Interviewer: The target is a UspA domain-containing protein from Burkholderiaceae.

Target sequence: MTTLSHMLLLYDGTAESQAALSRCKQLSLALKAHVDVVSVVDPDSANANCAGMLSELAYAYLEELGRRTLSTAVDELIQHGVTAHGYLSVGCKADAIFRHAVSSPPDIVVIGHRLQRGLARWWRERPVHVDLADRLRGSTIVTVTLPDA

Starting minibinder: MKEKVSVKEKKIKKDGKDYIKVTFKDEDGNELLSLELEADPSVKHTISYSNEKYPEPTKYEFKN

Predicted structure:
Amino acid sequence: MTTLSHMLLLYDGTAESQAALSRCKQLSLALKAHVDVVSVVDPDSANANCAGMLSELAYAYLEELGRRTLSTAVDELIQHGVTAHGYLSVGCKADAIFRHAVSSPPDIVVIGHRLQRGLARWWRERPVHVDLADRLRGSTIVTVTLPDA
Amino acid sequence: MKEKVSVKEKKIKKDGKDYIKVTFKDEDGNELLSLELEADPSVKHTISYSNEKYPEPTKYEFKN
Repeated sequence: MTTLSHMLLLYDGTAESQAALSRCKQLSLALKAHVDVVSVVDPDSANANCAGMLSELAYAYLEELGRRTLSTAVDELIQHGVTAHGYLSVGCKADAIFRHAVSSPPDIVVIGHRLQRGLARWWRERPVHVDLADRLRGSTIVTVTLPDA
Repeated sequence: MKEKVSVKEKKIKKDGKDYIKVTFKDEDGNELLSLELEADPSVKHTISYSNEKYPEPTKYEFKN
């Protein structure tokens, strides 16, 4: 079987992830690659609060928003002739991406990032794509960065 | 101390649009990966390349 390119796109509906989606679309068409779109819901919730039924309703609501966000990206890819599948994960972004990549290793990972400019860049937290480069050796990581302004 | 993976860029045009072709090669000059990215001054692209033979990442950063 001819090796097919497999791409993973992290998408959360932010402007930087939309820029990443645009590049993922262009690359997947050129490479004839299929794309796994991963969206992550992190219910920051105090669902340990005593209102368990309310926590279940809030959880279902967050999942629905996550699925709509995911569907936006997947539908755009499919409309442009890209083979794409969507995956909704719950939890921390880095862990969710790593779990997906281990179970279904991509050739290329596409991630959006917003650059901090000037002195503020000295205080920024370590970006997700840097952490993933250390953990996903053997994969190509394409980072699409928007300027801070 | 030899560089294990090298990277080069080349400007190309397709259908009236500007692209940058980025090519990663091994120490013998064999092509490992080639990507064509539409040129867009409003965004910056960074590529971190590695594979099974060259697990240490080689980074390419577009003009910024």

Designer: All structures and changes in binding here are computed predictions, with no measurement to confirm them.

Interviewer: What does L37R+V43L+S50F do?

Designer: Predicted affinity falls sharply. Originally, the binder's Leu37 and Val43 pack against the target's Leu27 and Leu146, and its Ser50 hydrogen-bonds to the target's Gly138 backbone. The variant has no reliable pose. Arginine suits a hydrophobic contact poorly and phenylalanine lacks serine's hydroxyl, but their effects cannot be separated.

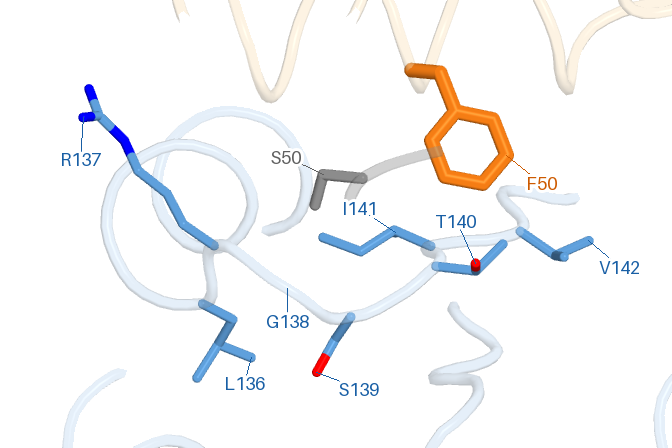
S50F overlaid on the earlier pose near the target's Gly138 and Ser139, with the old side chain gray, the new orange and target residues blue. Here and below, any dashes link polar atoms that lie close in one sampled model; the description keeps to bonds found in a majority of the models.

Interviewer: And L35R alone?

Designer: It comes out far behind in the prediction. Leu35, on the binder's third strand, lightly touches the target's Leu27, Leu31, Ile108 and Val142. With arginine, no dependable pose emerges, probably because this hydrophobic patch cannot accommodate a charge.

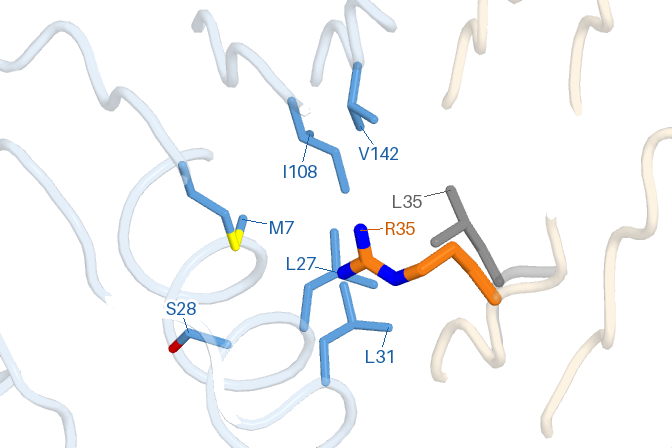
L35R overlaid on the earlier pose, with the target's Leu27, Leu31, Ile108 and Val142.

Interviewer: What about L37I+K44L+P57N?

Designer: Predicted affinity falls steeply, and the binder's placement becomes uncertain. Besides reshaping its Leu37, this replaces Lys44, which packs against and shares backbone hydrogen bonding with the target's Thr145, and Pro57, which grazes the target's Ala133. No single edit can be blamed.

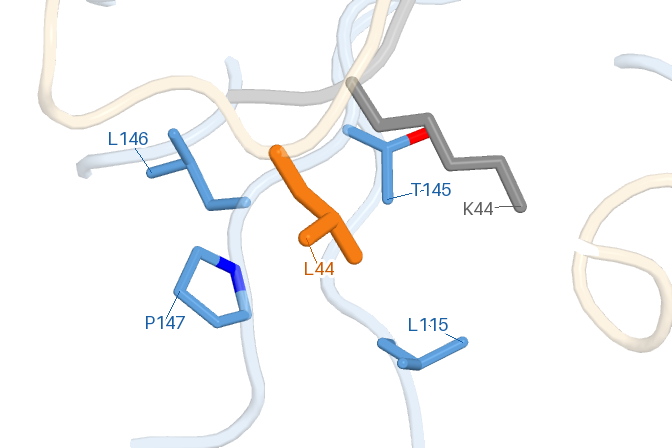
K44L beside the target's Leu115, Thr145 and Leu146.

Interviewer: How does D40M+S42D+S50G fare?

Designer: Far behind in the prediction, without a trustworthy pose. All are binder loop positions. Methionine cannot keep Asp40's salt bridge to the target's Arg23, aspartate brings charge near the target's Leu146 and Pro147, and glycine removes Ser50's hydroxyl. Any could contribute.

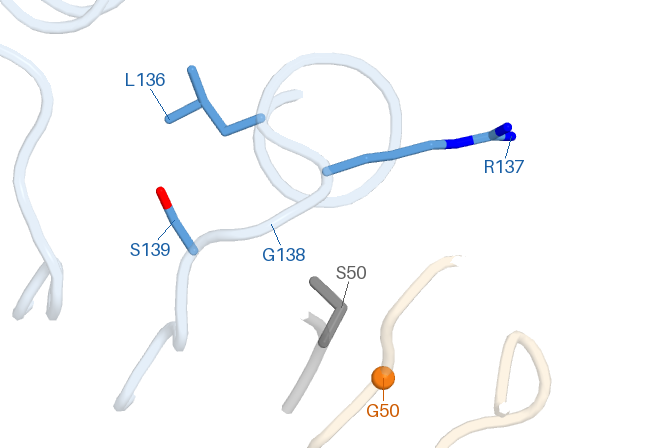
S50G overlaid on the earlier pose near the target's Arg137, Gly138 and Ser139.

Interviewer: And K44Y+I47L+Y49T?

Designer: Predicted affinity falls a long way. These edits lie in the binder's fourth strand, which pairs with a target strand. Its Lys44 meets the target's Thr145, Ile47 packs on Val142 and Tyr49 brushes Thr140. Changing them together may upset that fit, though no pose is firm enough to show how.

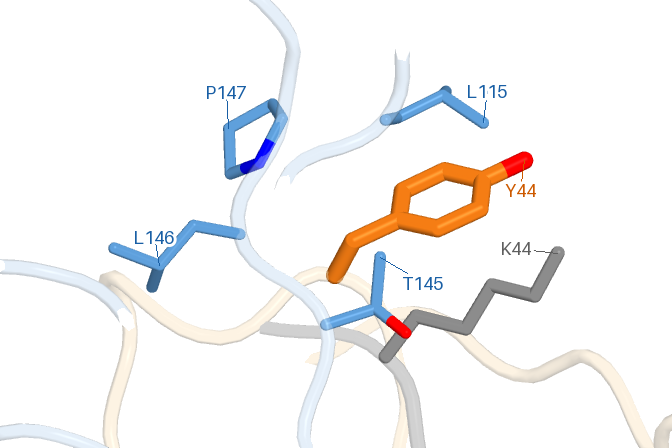
K44Y near the target's Thr145, Leu146 and Pro147.

Interviewer: What happens with S48T?

Designer: Predicted affinity is essentially unchanged. Threonine, well suited to strands, keeps the binder's backbone hydrogen bonding to the target's Ile141. The binder's Asp40 gains packing on the target's Arg23, and its Pro55 backbone bonds to Arg137, without net benefit. The starting sequence remains the best design so far.

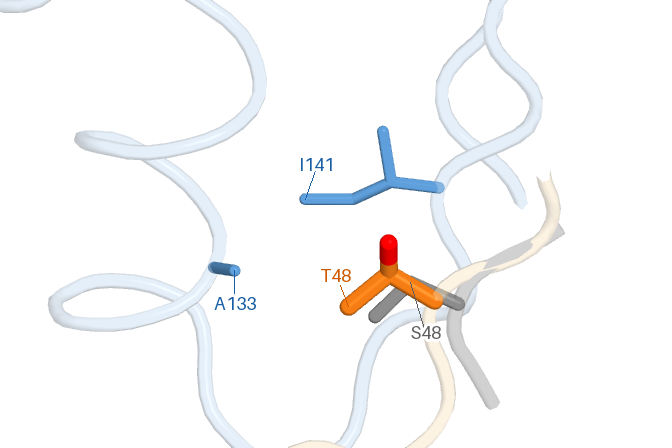
S48T beside the target's Ala133 and Ile141.

Interviewer: How about Y19E+S48D+P55M?

Designer: That comes out far behind in the prediction, with no convincing pose. The binder's Tyr19 and Pro55 only skim the target's Gln26 and Arg137, respectively. Aspartate, a poor strand former, might weaken the pairing with the target's Ile141, but it is not tested alone.

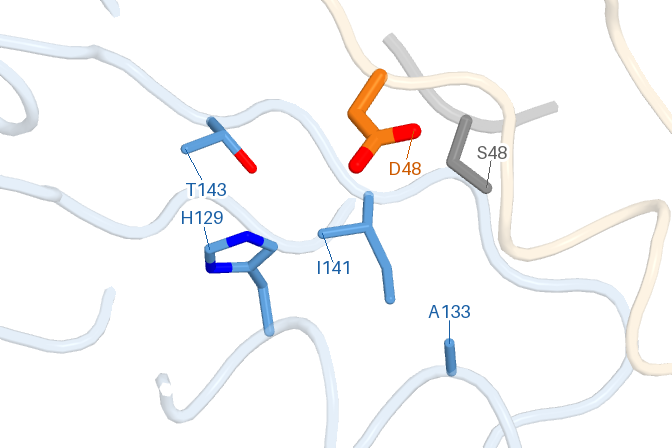
S48D with the target's His129, Ala133, Ile141 and Thr143.

Interviewer: And L35E+K44N+S48T?

Designer: Predicted affinity falls heavily, leaving no settled pose. S48T is tolerated alone, so suspicion rests on the others. Like arginine earlier, glutamate at binder position 35 would bring charge to the hydrophobic patch, though asparagine opposite the target's Thr145 may also matter.

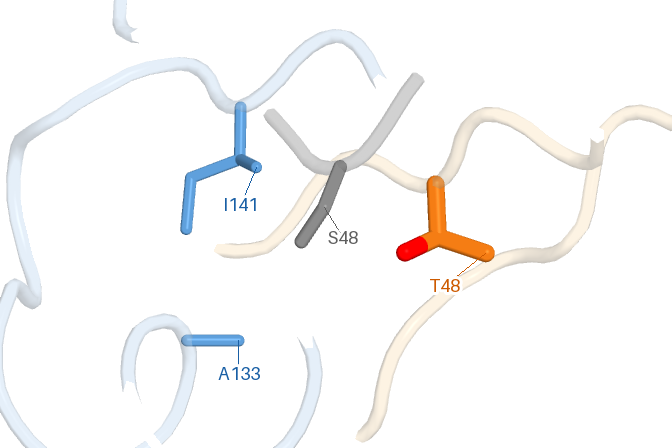
S48T overlaid on the earlier pose near the target's Ala133 and Ile141.

Interviewer: What does L33V+D40E+H45Y give?

Designer: A large fall in predicted affinity, and an unresolved pose. The binder's Leu33 packs on the target's Thr140, while its Asp40 and His45 both hold the target's Arg23. Valine is shorter, glutamate longer and tyrosine bulkier, so altered geometry may matter even with charge preserved.

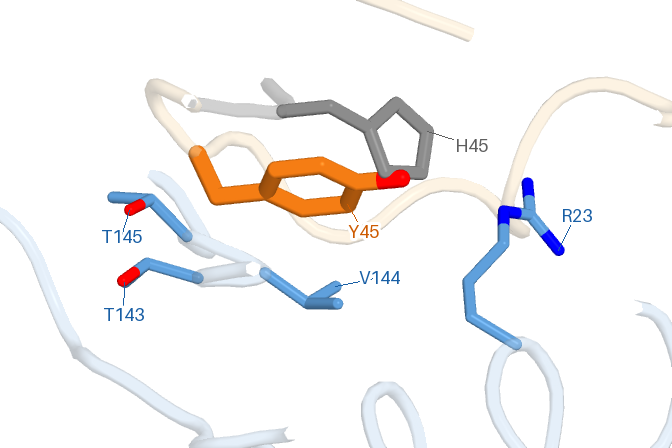
H45Y overlaid on the earlier pose near the target's Arg23 and Val144.

Interviewer: And L37N+Y49E+S50Q?

Designer: It too comes out far behind in the prediction, with no credible pose. Asparagine makes the contact with the target's Leu27 polar, glutamate puts charge near its Thr140, and glutamine lengthens the side chain that bonds to its Gly138. Every replacement of the binder's Leu37 has lost ground, although always alongside other edits.

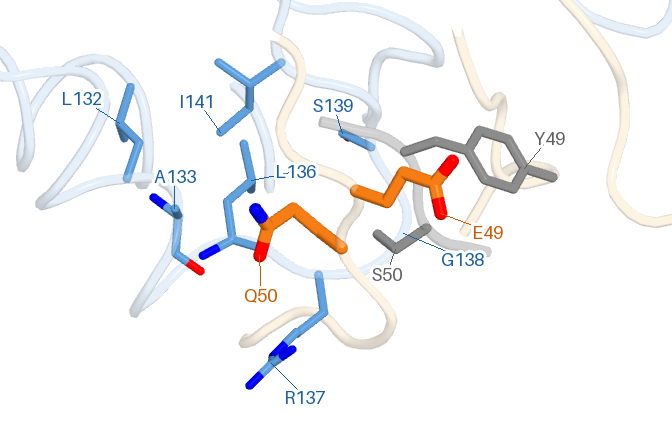
S50Q and Y49E near the target's Leu136, Gly138 and Ile141.

Interviewer: What about Y49F?

Designer: Predicted affinity rises, making this the best design so far. Phenylalanine lacks tyrosine's hydroxyl and still only brushes the target's Thr140. Elsewhere, the binder's Leu37 gains packing on the target's Arg23, and its His45 on Val144. The less polar ring may let the strands settle better.

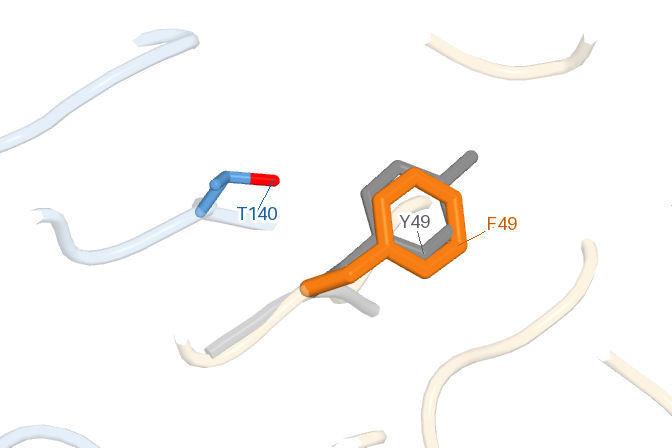
Y49F beside the target's Thr140.

Interviewer: And adding K25Y+D40T+S48T to that?

Designer: It comes out ahead in the prediction, and all these edits carry forward. The binder's position 25 has no steady target contact before or after, and Thr48 retains the backbone pairing. Thr40 trades the salt bridge with the target's Arg23 for a light touch, so that bridge appears dispensable. The binder's His45 stops packing on Arg23, but its Glu38 backbone bonds there, and its Ser42 packs on the target's Pro147. No edit earns sole credit.

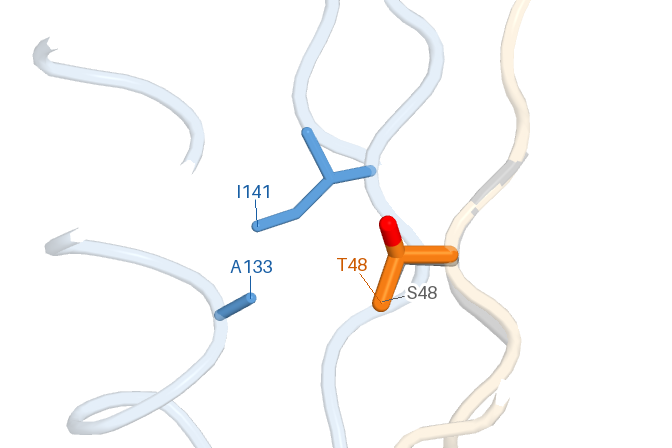
S48T with the target's Ala133 and Ile141.

Interviewer: What does K59E do from there?

Designer: Predicted affinity falls, so it is not kept. This position on the binder's fifth strand makes no steady target contact with either charge. The binder's Ser42 and Ser50 lose packing on the target's Pro147 and Gly138, while its His45 regains packing on Arg23 and hydrogen bonds to Gln26 rearrange. The effect seems indirect.

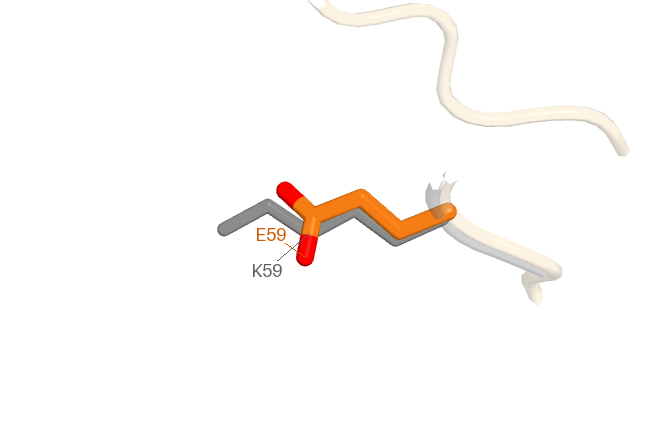
K59E, with no target residue close enough to draw.

Interviewer: And Y19F+L33M+E38M?

Designer: That variant comes out behind in the prediction. The binder's Phe19 packs more closely on the target's Gln26, and Met33 adds the target's Thr140 to its contact with Leu4. But Met38 bonds to Gln26 through its backbone instead of its side chain, and the binder's Leu35, Val43 and His45 lose packing on the target's Leu27, Leu146 and Val144. Those losses may outweigh the gains.

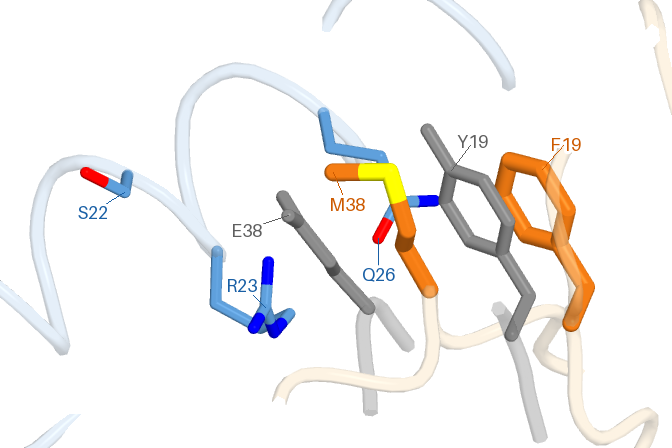
E38M and Y19F near the target's Ser22, Arg23 and Gln26.

Interviewer: How does Y19N+V43R+E52H do?

Designer: Predicted affinity falls sharply, and the binder adopts a different pose. Its Asn19 loses touch with the target's Gln26. Its Arg43 gives up valine's packing on the target's Leu146 and sits near Arg114, where like charges probably repel. Its His52, replacing a glutamate that grazed the target's Gly138, hydrogen-bonds to Ala133, Asp134 and Arg137, apparently without compensating.

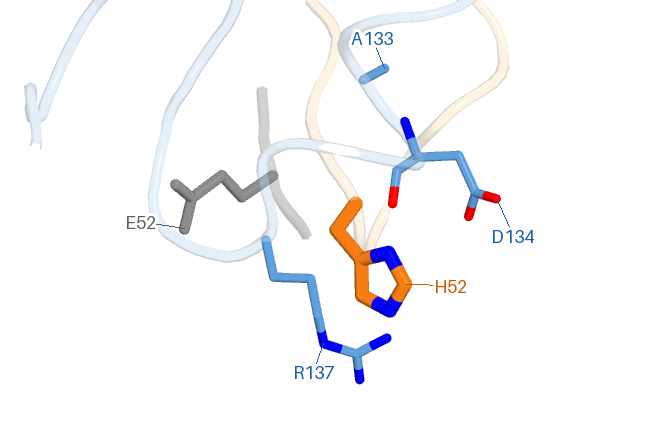
E52H near the target's Ala133, Asp134 and Arg137, with the old binder overlaid on the new pose.

Interviewer: And E9Q+E52D+K59E?

Designer: Predicted affinity rises, and these edits are kept. The binder's Gln9, like the glutamate before it, has no steady target contact. Its Asp52 loses touch with the target's Gly138, and its Glu59 grazes the target's His129. The binder's Glu38 gains packing on the target's Gln26 and its Pro55 backbone bonds to Arg137, but its Leu37 and Ser50 lose contacts and its Glu56 nears the like-charged target Asp134. These shifts do not clearly explain the gain. K59E hurts alone, so removing negative charge at binder position 9 or shortening position 52 may offset it or change its effect.

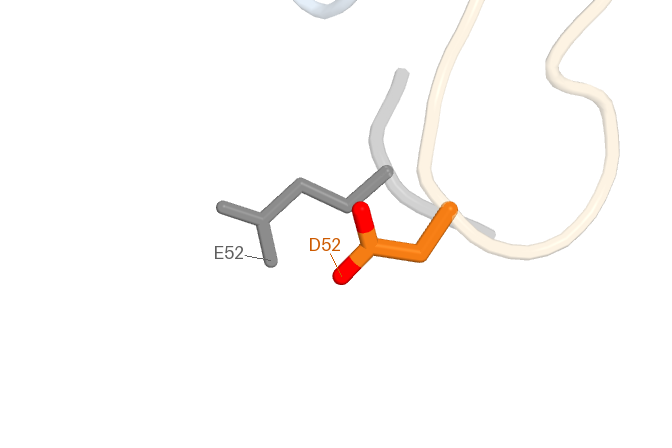
E52D, with the old binder overlaid on the new pose and no target residue close enough to draw.

Interviewer: Which design is best overall?

Designer: This last one, carrying E9Q+K25Y+D40T+S48T+Y49F+E52D+K59E. It comes out far ahead of the start in the prediction, with a confidently modelled interface.

Final sequence: MKEKVSVKQKKIKKDGKDYIKVTFYDEDGNELLSLELEATPSVKHTITFSNDKYPEPTEYEFKN

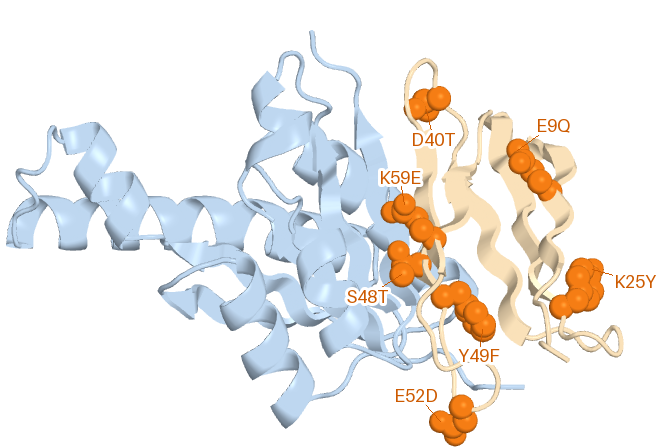
The whole final complex, with the target pale blue, the binder pale orange and side chains that differ from the start as orange spheres.

Interviewer: What does this target want from a binder?

Designer: The predictions favor a paired strand, with the backbones of binder Lys44, Thr46 and Thr48 bonding to the target's Thr145, Thr143 and Ile141. Beside it, they favor hydrophobic side chains: binder Leu33 on the target's Thr140, Leu35 and Leu37 on its Leu27, and phenylalanine over tyrosine at binder position 49.

Polar binder residues hold the edges. Glu38, Thr40 and His45 engage the target's Arg23, with Glu38 also bonding to Gln26. At the other end, binder Ser50 bonds to the target's Gly138, and Glu56 forms a salt bridge with its Arg137.

The clearest thing to avoid is charge at binder position 35. Less certainly, since those edits come in groups, the predictions disfavor replacing the binder's Leu37 or Ser50, putting arginine at position 43, or changing several paired-strand residues at once.